The target is a DUF3465 domain-containing protein from an Acetobacteraceae bacterium; DUF marks a domain family of unknown function.

Target sequence: MAVEMPANCDNSAFLKEEASNAQNYFQRRAPDMPVHICGEVTRTFPAKKTRSGRHFYFLLNIVPHKAIRIVVNLDEMQNHRPYIRVGDRVEVQGRYYYDNPHSQGVDWTHHGTSQKWGWPGFVAVNGQKFD

The binder is a 70-residue minibinder with three helices.

Starting binder sequence: PPPSDHDIKREYEEGVEELLERNKGSKSIAELFRLAKAEAARLIAAAGDTNPDTMPTDEEIRVLVLRVLQ

Predicted structure:
Amino acid sequence: MAVEMPANCDNSAFLKEEASNAQNYFQRRAPDMPVHICGEVTRTFPAKKTRSGRHFYFLLNIVPHKAIRIVVNLDEMQNHRPYIRVGDRVEVQGRYYYDNPHSQGVDWTHHGTSQKWGWPGFVAVNGQKFD
Amino acid sequence: PPPSDHDIKREYEEGVEELLERNKGSKSIAELFRLAKAEAARLIAAAGDTNPDTMPTDEEIRVLVLRVLQ
């Protein structure tokens, strides 16, 4: 069965994938997965210049006591860069990566694809979409 | 699009895995871990990378060694 980007926010599907990764990551590398999650921003971090562009990071609380790191490449944003604050409601499509319980997150939250990643993403802040 | 921090870390890990595959038949676990850490450090230095978010941790390197030996 082909892997697809969820059309609507599905935090439960994300949590099932995270649980599977936590059980299996030391046996084999967890595959990157397209995810669609939503929640409230609980913490932001200063933007950082990286080799891939200027990255902005925040924590998105998707259920009580569970926040996930979100990465936004500000240089990939086509028209306007998002302004994201604690308390904002955010919906994200992106690439979920899992290295270990202390190193996971969602990146590729913008338009475009590559040979290795076939799903464009986005970040929507209080209903306004950025990609 | 340019690679993310995760893509960069994966590139280092793939390089380390290649080294480990070439050596797993002739080295102990302790030797493989030492070689893996040295190779990660070499790749990071060659890239001029100072971003901790792109660097594999010791735990991540240990996981690579164990996976190769499966």

The site on the target mixes aromatic and charged residues. Tyr25, Phe26, Tyr57, Tyr97, Trp108 and Trp117 offer rings; Arg28, Arg29, Lys48, Arg51, Arg69 and Arg95 bring positive charge; Asp32, Asp99 and Asp107 bring negative charge. The binder meets this surface with its N-terminal loop, helix 1, the loop around residues 49 to 53, and helix 3. Every structure and every verdict below comes from computation, not from an experiment. Each design is compared with the parent sequence, meaning the best design so far.

The first design puts leucine in place of Val63, in helix 3. The substitution is predicted to be advantageous, and it becomes part of the parent sequence. Val63 rests against the target's Phe26, whereas Leu63 sits against the target's Tyr25 and Pro101. The binder's Arg67 gives up its packing against the target's Arg29. Leucine's larger nonpolar side chain probably covers this greasy patch better.

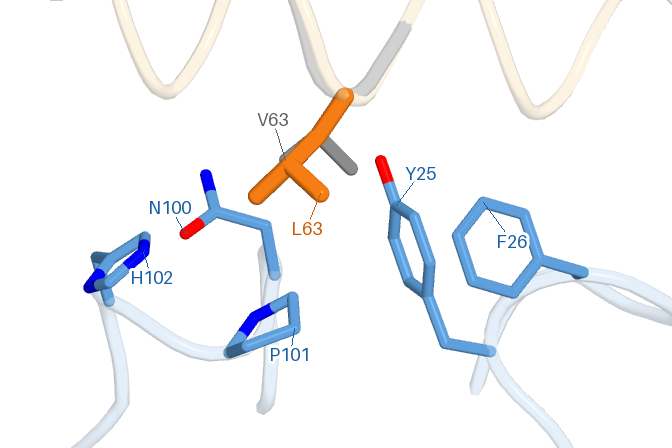
Close-up of leucine (orange) in place of Val63 (gray), with the target's Tyr25, Phe26, Asn100, Pro101 and His102 in blue. Dashes in these pictures mark polar contacts in a single prediction; some don't hold up in repeat predictions, and the text doesn't count them.

Next, glutamine takes the place of Glu14 in helix 1. It is predicted to be tolerated, with no real change in affinity, so the parent sequence stands. Glu14 lies against the target's Arg29, and Gln14 has only a marginal contact there. The lost negative charge seems to matter little, perhaps because the original contact is modest.

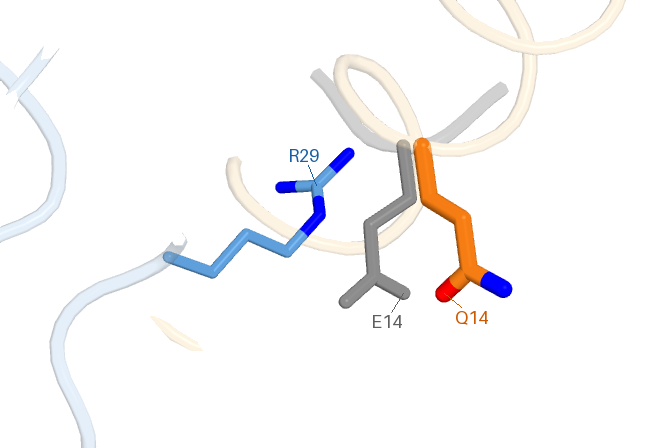
Close-up of glutamine in place of Glu14, with the target's Arg29.

Another design combines tyrosine in place of Lys9, histidine in place of Tyr12 and glutamic acid in place of Leu66. Predicted affinity falls sharply, and the parent sequence is kept. In the parent, Lys9 hydrogen-bonds to the target's Ser103, while Tyr12 and Leu66 lightly touch the target's Arg51 and Phe26. The model finds no reliable placement for the new binder. Losing a positive charge at 9 and placing a negative one beside a phenylalanine are both plausible causes, but this design cannot separate them.

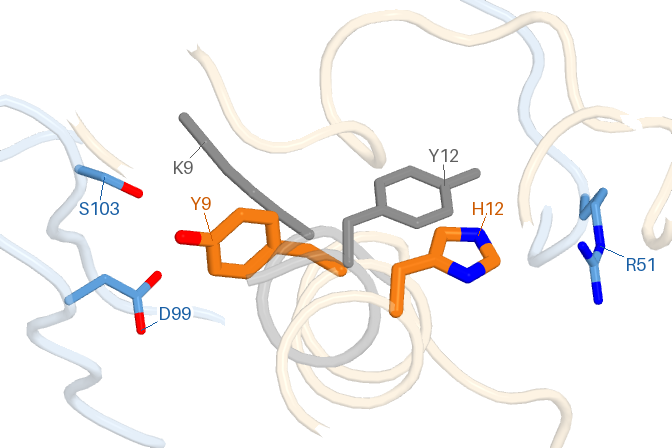
Close-up of tyrosine in place of Lys9 and histidine in place of Tyr12, with the target's Arg51, Asp99 and Ser103.

Leucine in place of Pro3, histidine in place of Asn51 and threonine in place of Glu60 come together next. The set is predicted to be tolerated, and the parent sequence does not change. The backbone hydrogen bond from Pro3 to the target's Ser52 disappears, and Thr60 loses most of Glu60's contact with the target's Asn100, including a hydrogen bond. His51, however, packs against the target's Arg51. Elsewhere, the binder's Asp5 gains a hydrogen bond to the target's Thr50, Glu11 a salt bridge to Lys116, and Glu59 packing on Asn100, while Pro1, Pro2 and Ser4 lose contacts with Trp108, Ser52 and Asp107. The gains and losses may simply offset one another.

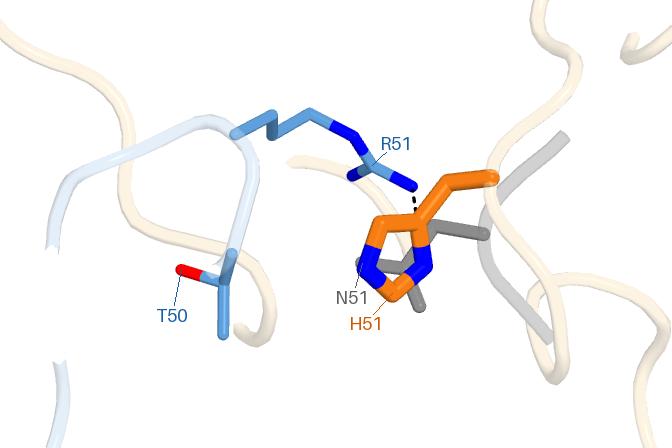
Close-up of histidine in place of Asn51, with the target's Thr50 and Arg51.

The following design carries leucine in place of Pro2, glutamic acid in place of Arg10 and tyrosine in place of Asp49. It is predicted to be severely damaging, so the parent sequence remains. Arg10, in helix 1, forms salt bridges with the target's Asp32 and Asp99; Pro2 packs against Ser52, and Asp49 grazes Arg51. No dependable pose emerges for the variant. Reversing the charge at position 10 would set glutamic acid near two aspartic acids, a likely source of repulsion, though the other two substitutions may contribute.

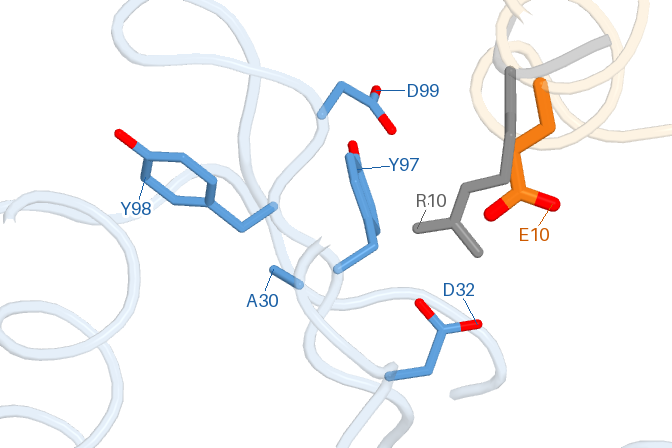
Close-up of glutamic acid in place of Arg10, with the target's Ala30, Asp32, Tyr97, Tyr98 and Asp99.

Two helix 1 positions change next: tryptophan in place of Ile8 and tyrosine in place of Glu17. Predicted affinity drops by a large margin, and the parent sequence holds. Ile8 packs against the target's Arg51, and Glu17 forms a salt bridge with the target's Arg29; the modelled complex of the variant is too uncertain to show what replaces them. Tryptophan's bulk may be hard to fit at position 8, but the pair leaves the cause open.

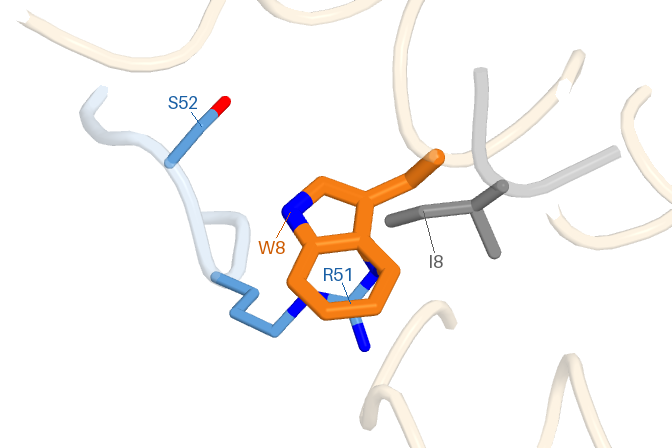
Close-up of tryptophan in place of Ile8, with the target's Arg51 and Ser52.

Now tyrosine stands in place of Asp7, and aspartic acid in place of Gln70. The combination is predicted to be strongly damaging and is not carried forward. Asp7 holds a salt bridge with the target's Arg95, and Gln70, near the C-terminus, packs against Phe26. The variant has no trustworthy pose. Tyrosine cannot supply the negative charge that pairs with Arg95, which probably hurts, although the change at 70 is not ruled out.

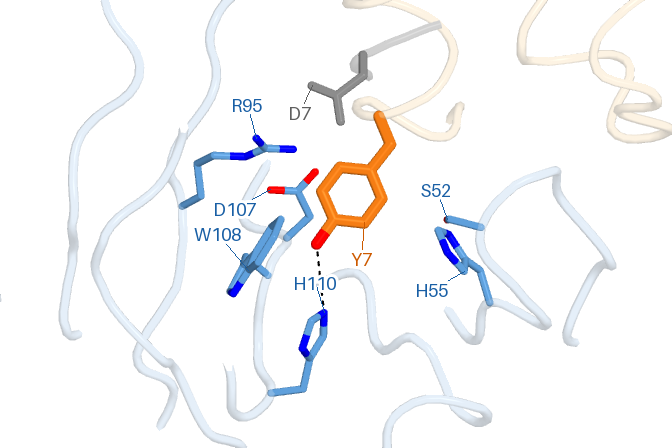
Close-up of tyrosine in place of Asp7, with the target's Ser52, His55, Arg95, Asp107, Trp108 and His110.

Position 14 returns with arginine in place of Glu14, as a single substitution. It is predicted to be tolerated, leaving the parent sequence as it is. The packing against the target's Arg29 gives way to two positive charges near each other. That this costs nothing visible suggests, as with glutamine, that position 14 carries little of the predicted binding.

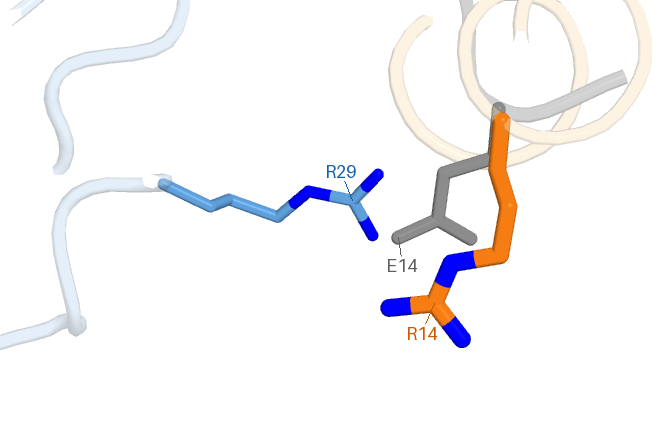
Close-up of arginine in place of Glu14, with the target's Arg29.

Aspartic acid in place of Glu13 is joined by asparagine in place of Leu66. Predicted affinity stays level, and the parent sequence is retained. Glu13 hydrogen-bonds to the target's Asn100; Asp13 instead forms a salt bridge with Arg29. Asn66 loses Leu66's light touch on Phe26. The binder's Tyr12 gains a hydrogen bond to the target's Arg51, while Pro2 loses its packing on Ser52. The new polar contacts may compensate for what is lost.

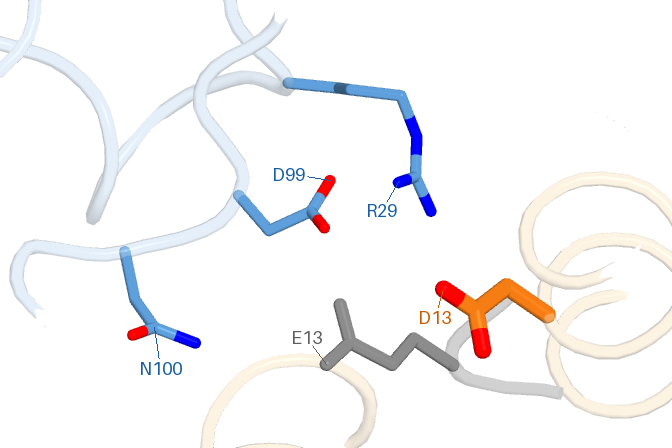
Close-up of aspartic acid in place of Glu13, with the target's Arg29, Asp99 and Asn100.

Arginine in place of Ile29, glutamic acid in place of Arg42 and phenylalanine in place of Leu63 make up the next design. It is predicted to be damaging, and the parent sequence stays. Positions 29 and 42 lie in helix 2 and have no lasting contact with the target before or after. Phe63 keeps the contacts with the target's Tyr25 and Pro101 and adds Asn100, while the binder's Asp5 gains hydrogen bonds to Thr50 and Ser52 and packing on His55. The contacts do not explain the fall.

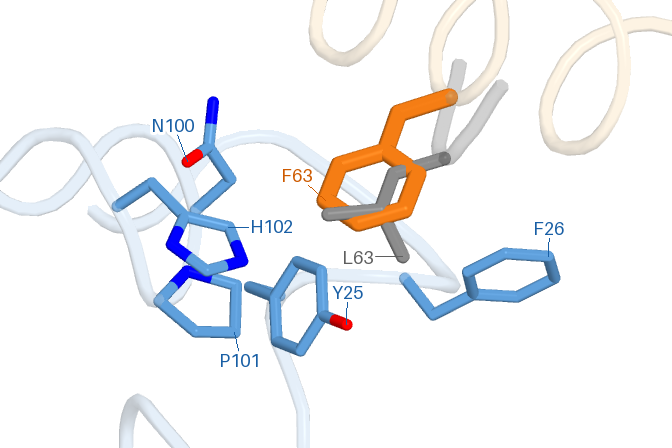
Close-up of phenylalanine in place of Leu63, with the target's Tyr25, Phe26, Asn100, Pro101 and His102.

Tyrosine in place of His6 and isoleucine in place of Glu60 are then paired. The pair is predicted to be severely damaging, and the parent sequence goes on unchanged. His6 packs against the target's Tyr97, and Glu60 both packs against and hydrogen-bonds to Asn100. The variant's pose cannot be relied on. Isoleucine's side chain cannot hydrogen-bond, but threonine also gave up most of this contact in a tolerated set, so the cause remains undecided.

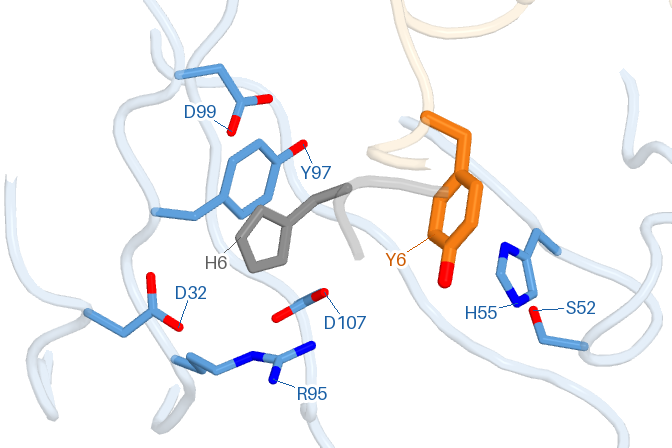
Close-up of tyrosine in place of His6, with the target's Asp32, Ser52, His55, Arg95, Tyr97, Asp99 and Asp107.

Tyrosine in place of Ile8, asparagine in place of Glu13 and phenylalanine in place of Asp53 are tried together. Predicted affinity rises, and all three enter the parent sequence. Tyr8 still packs against the target's Arg51, while Asn13 has no lasting contact. Asp53 gives up a salt bridge with Lys48, and Phe53 packs against Arg69 instead. The binder's Asp5 and Tyr12 gain hydrogen bonds to the target's His55 and Arg51. Aromatic rings often pack well against arginine, which may favor positions 8 and 53, but the three share the credit.

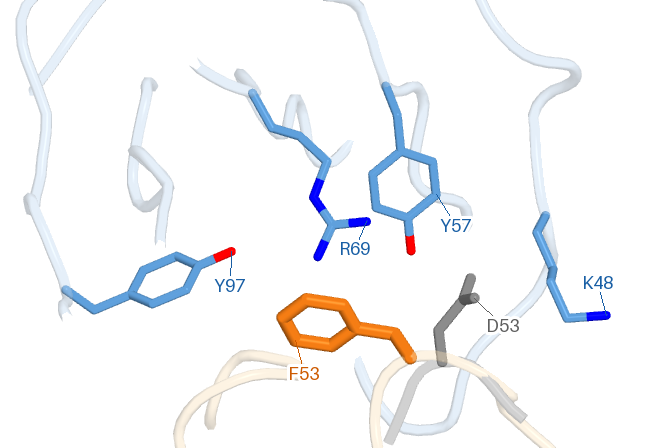
Close-up of phenylalanine in place of Asp53, with the target's Lys48, Tyr57, Arg69 and Tyr97.

A single substitution follows: alanine in place of Lys9. It is predicted to be strongly damaging, and the parent sequence is kept. The hydrogen bond from Lys9 to the target's Ser103 vanishes, and Ala9 makes no lasting contact. The whole binder shifts; Glu60 now packs against His102, and the backbone of Pro3 loses its hydrogen bond to Ser52. Alanine is short and uncharged, so it probably cannot do lysine's work here.

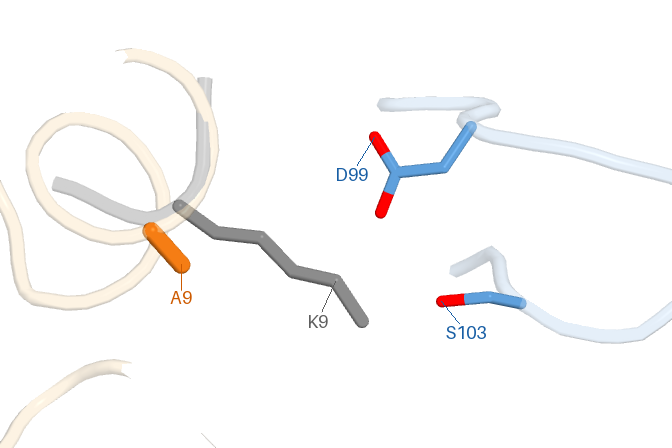
Close-up of alanine in place of Lys9, with the target's Asp99 and Ser103.

Arginine in place of Glu14 appears again, now with tyrosine in place of Glu17. The pair is predicted to be advantageous, and both substitutions are carried forward. Arg14 has no lasting contact, and Tyr17 only brushes the target's Arg29, where Glu17 held a salt bridge. The gains lie elsewhere: Pro1 packs against Thr113 and Trp117, and the backbone of Pro2 hydrogen-bonds to Trp108, although Asp5 loses its hydrogen bond to His55. The local contacts do not account for the rise; the new ones in the N-terminal loop may.

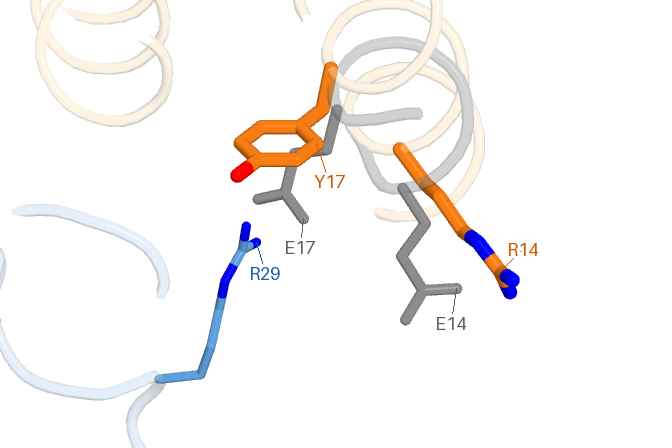
Close-up of tyrosine in place of Glu17 and arginine in place of Glu14, with the target's Arg29.

Glutamic acid in place of Leu66 is now examined alone. Predicted affinity falls steeply, and the parent sequence is unchanged. Leu66 packs against the target's Phe26, but Glu66 makes no lasting contact and the pose moves. Asp5 loses its contacts with His55 and Tyr57, and Tyr12 its hydrogen bond to Arg51; Asn13 gains hydrogen bonds to Asn100 and Ser103, and Lys9 comes near the like-charged Lys48. A charged side chain probably suits this nonpolar contact poorly.

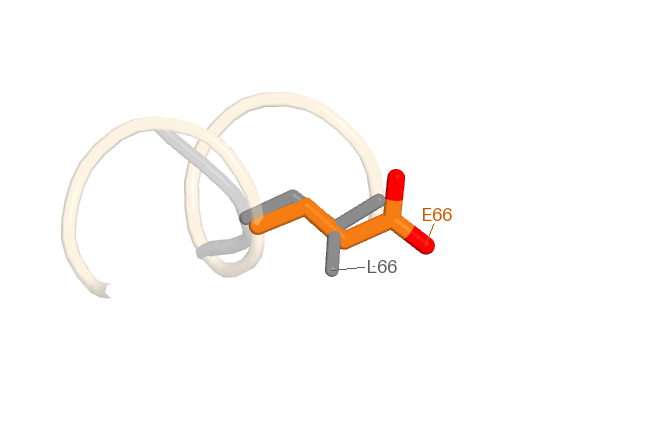
Close-up of glutamic acid in place of Leu66, with no target residue close enough to be drawn.

The next design has isoleucine in place of Tyr8, glutamic acid in place of Tyr17 and valine in place of Leu63. It is predicted to be severely damaging, so the parent sequence stands. Ile8 still packs against the target's Arg51, and Glu17 regains its salt bridge with Arg29. Val63 touches Tyr25 and Phe26 but loses Asn100 and Pro101, and Pro1 and Pro2 lose their contacts with Thr113, Trp117 and Trp108. Valine's smaller size may be part of the reason, but the three effects cannot be separated.

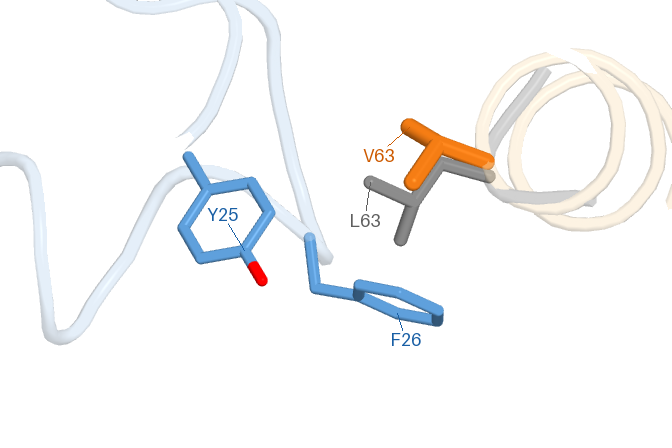
Close-up of valine in place of Leu63, with the target's Tyr25 and Phe26.

The best design is therefore the parent sequence with Tyr8, Asn13, Arg14, Tyr17, Phe53 and Leu63, predicted to bind far better than the starting binder.

Best binder sequence: PPPSDHDYKREYNRGVYELLERNKGSKSIAELFRLAKAEAARLIAAAGDTNPFTMPTDEEIRLLVLRVLQ

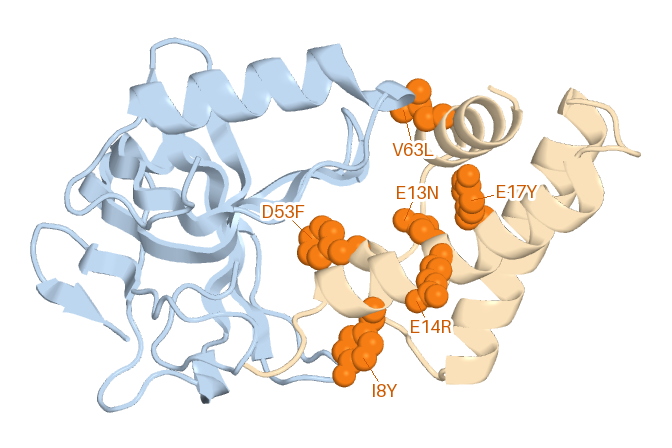
The whole final complex, with the target in pale blue, the binder in pale orange, and the side chains that differ from the start as orange spheres.

The predictions favor a binder that matches this target's charges along helix 1 and covers its nonpolar patch with helix 3. Position 9 calls for lysine: alanine alone is strongly damaging. Asp7, facing the target's Arg95, and Arg10, facing Asp32 and Asp99, look worth keeping, as does His6 beside Tyr97, though each was replaced only in company. In helix 3, leucine is favored at 63; valine is predicted to be weaker, and phenylalanine appears only in a damaging set. Position 66 wants a nonpolar side chain against Phe26; asparagine is tolerated in one pair, but glutamic acid should be avoided. Tyrosine at 8 and phenylalanine at 53 belong to an advantageous set, while tryptophan at 8 is doubtful. Position 14 is permissive, and tyrosine at 17 helps only in some company. Prolines 1 and 2 are worth keeping for their contacts around Trp108. Above all, the predictions advise against negative charge beside Phe26 and, less certainly, near Asp32 and Asp99.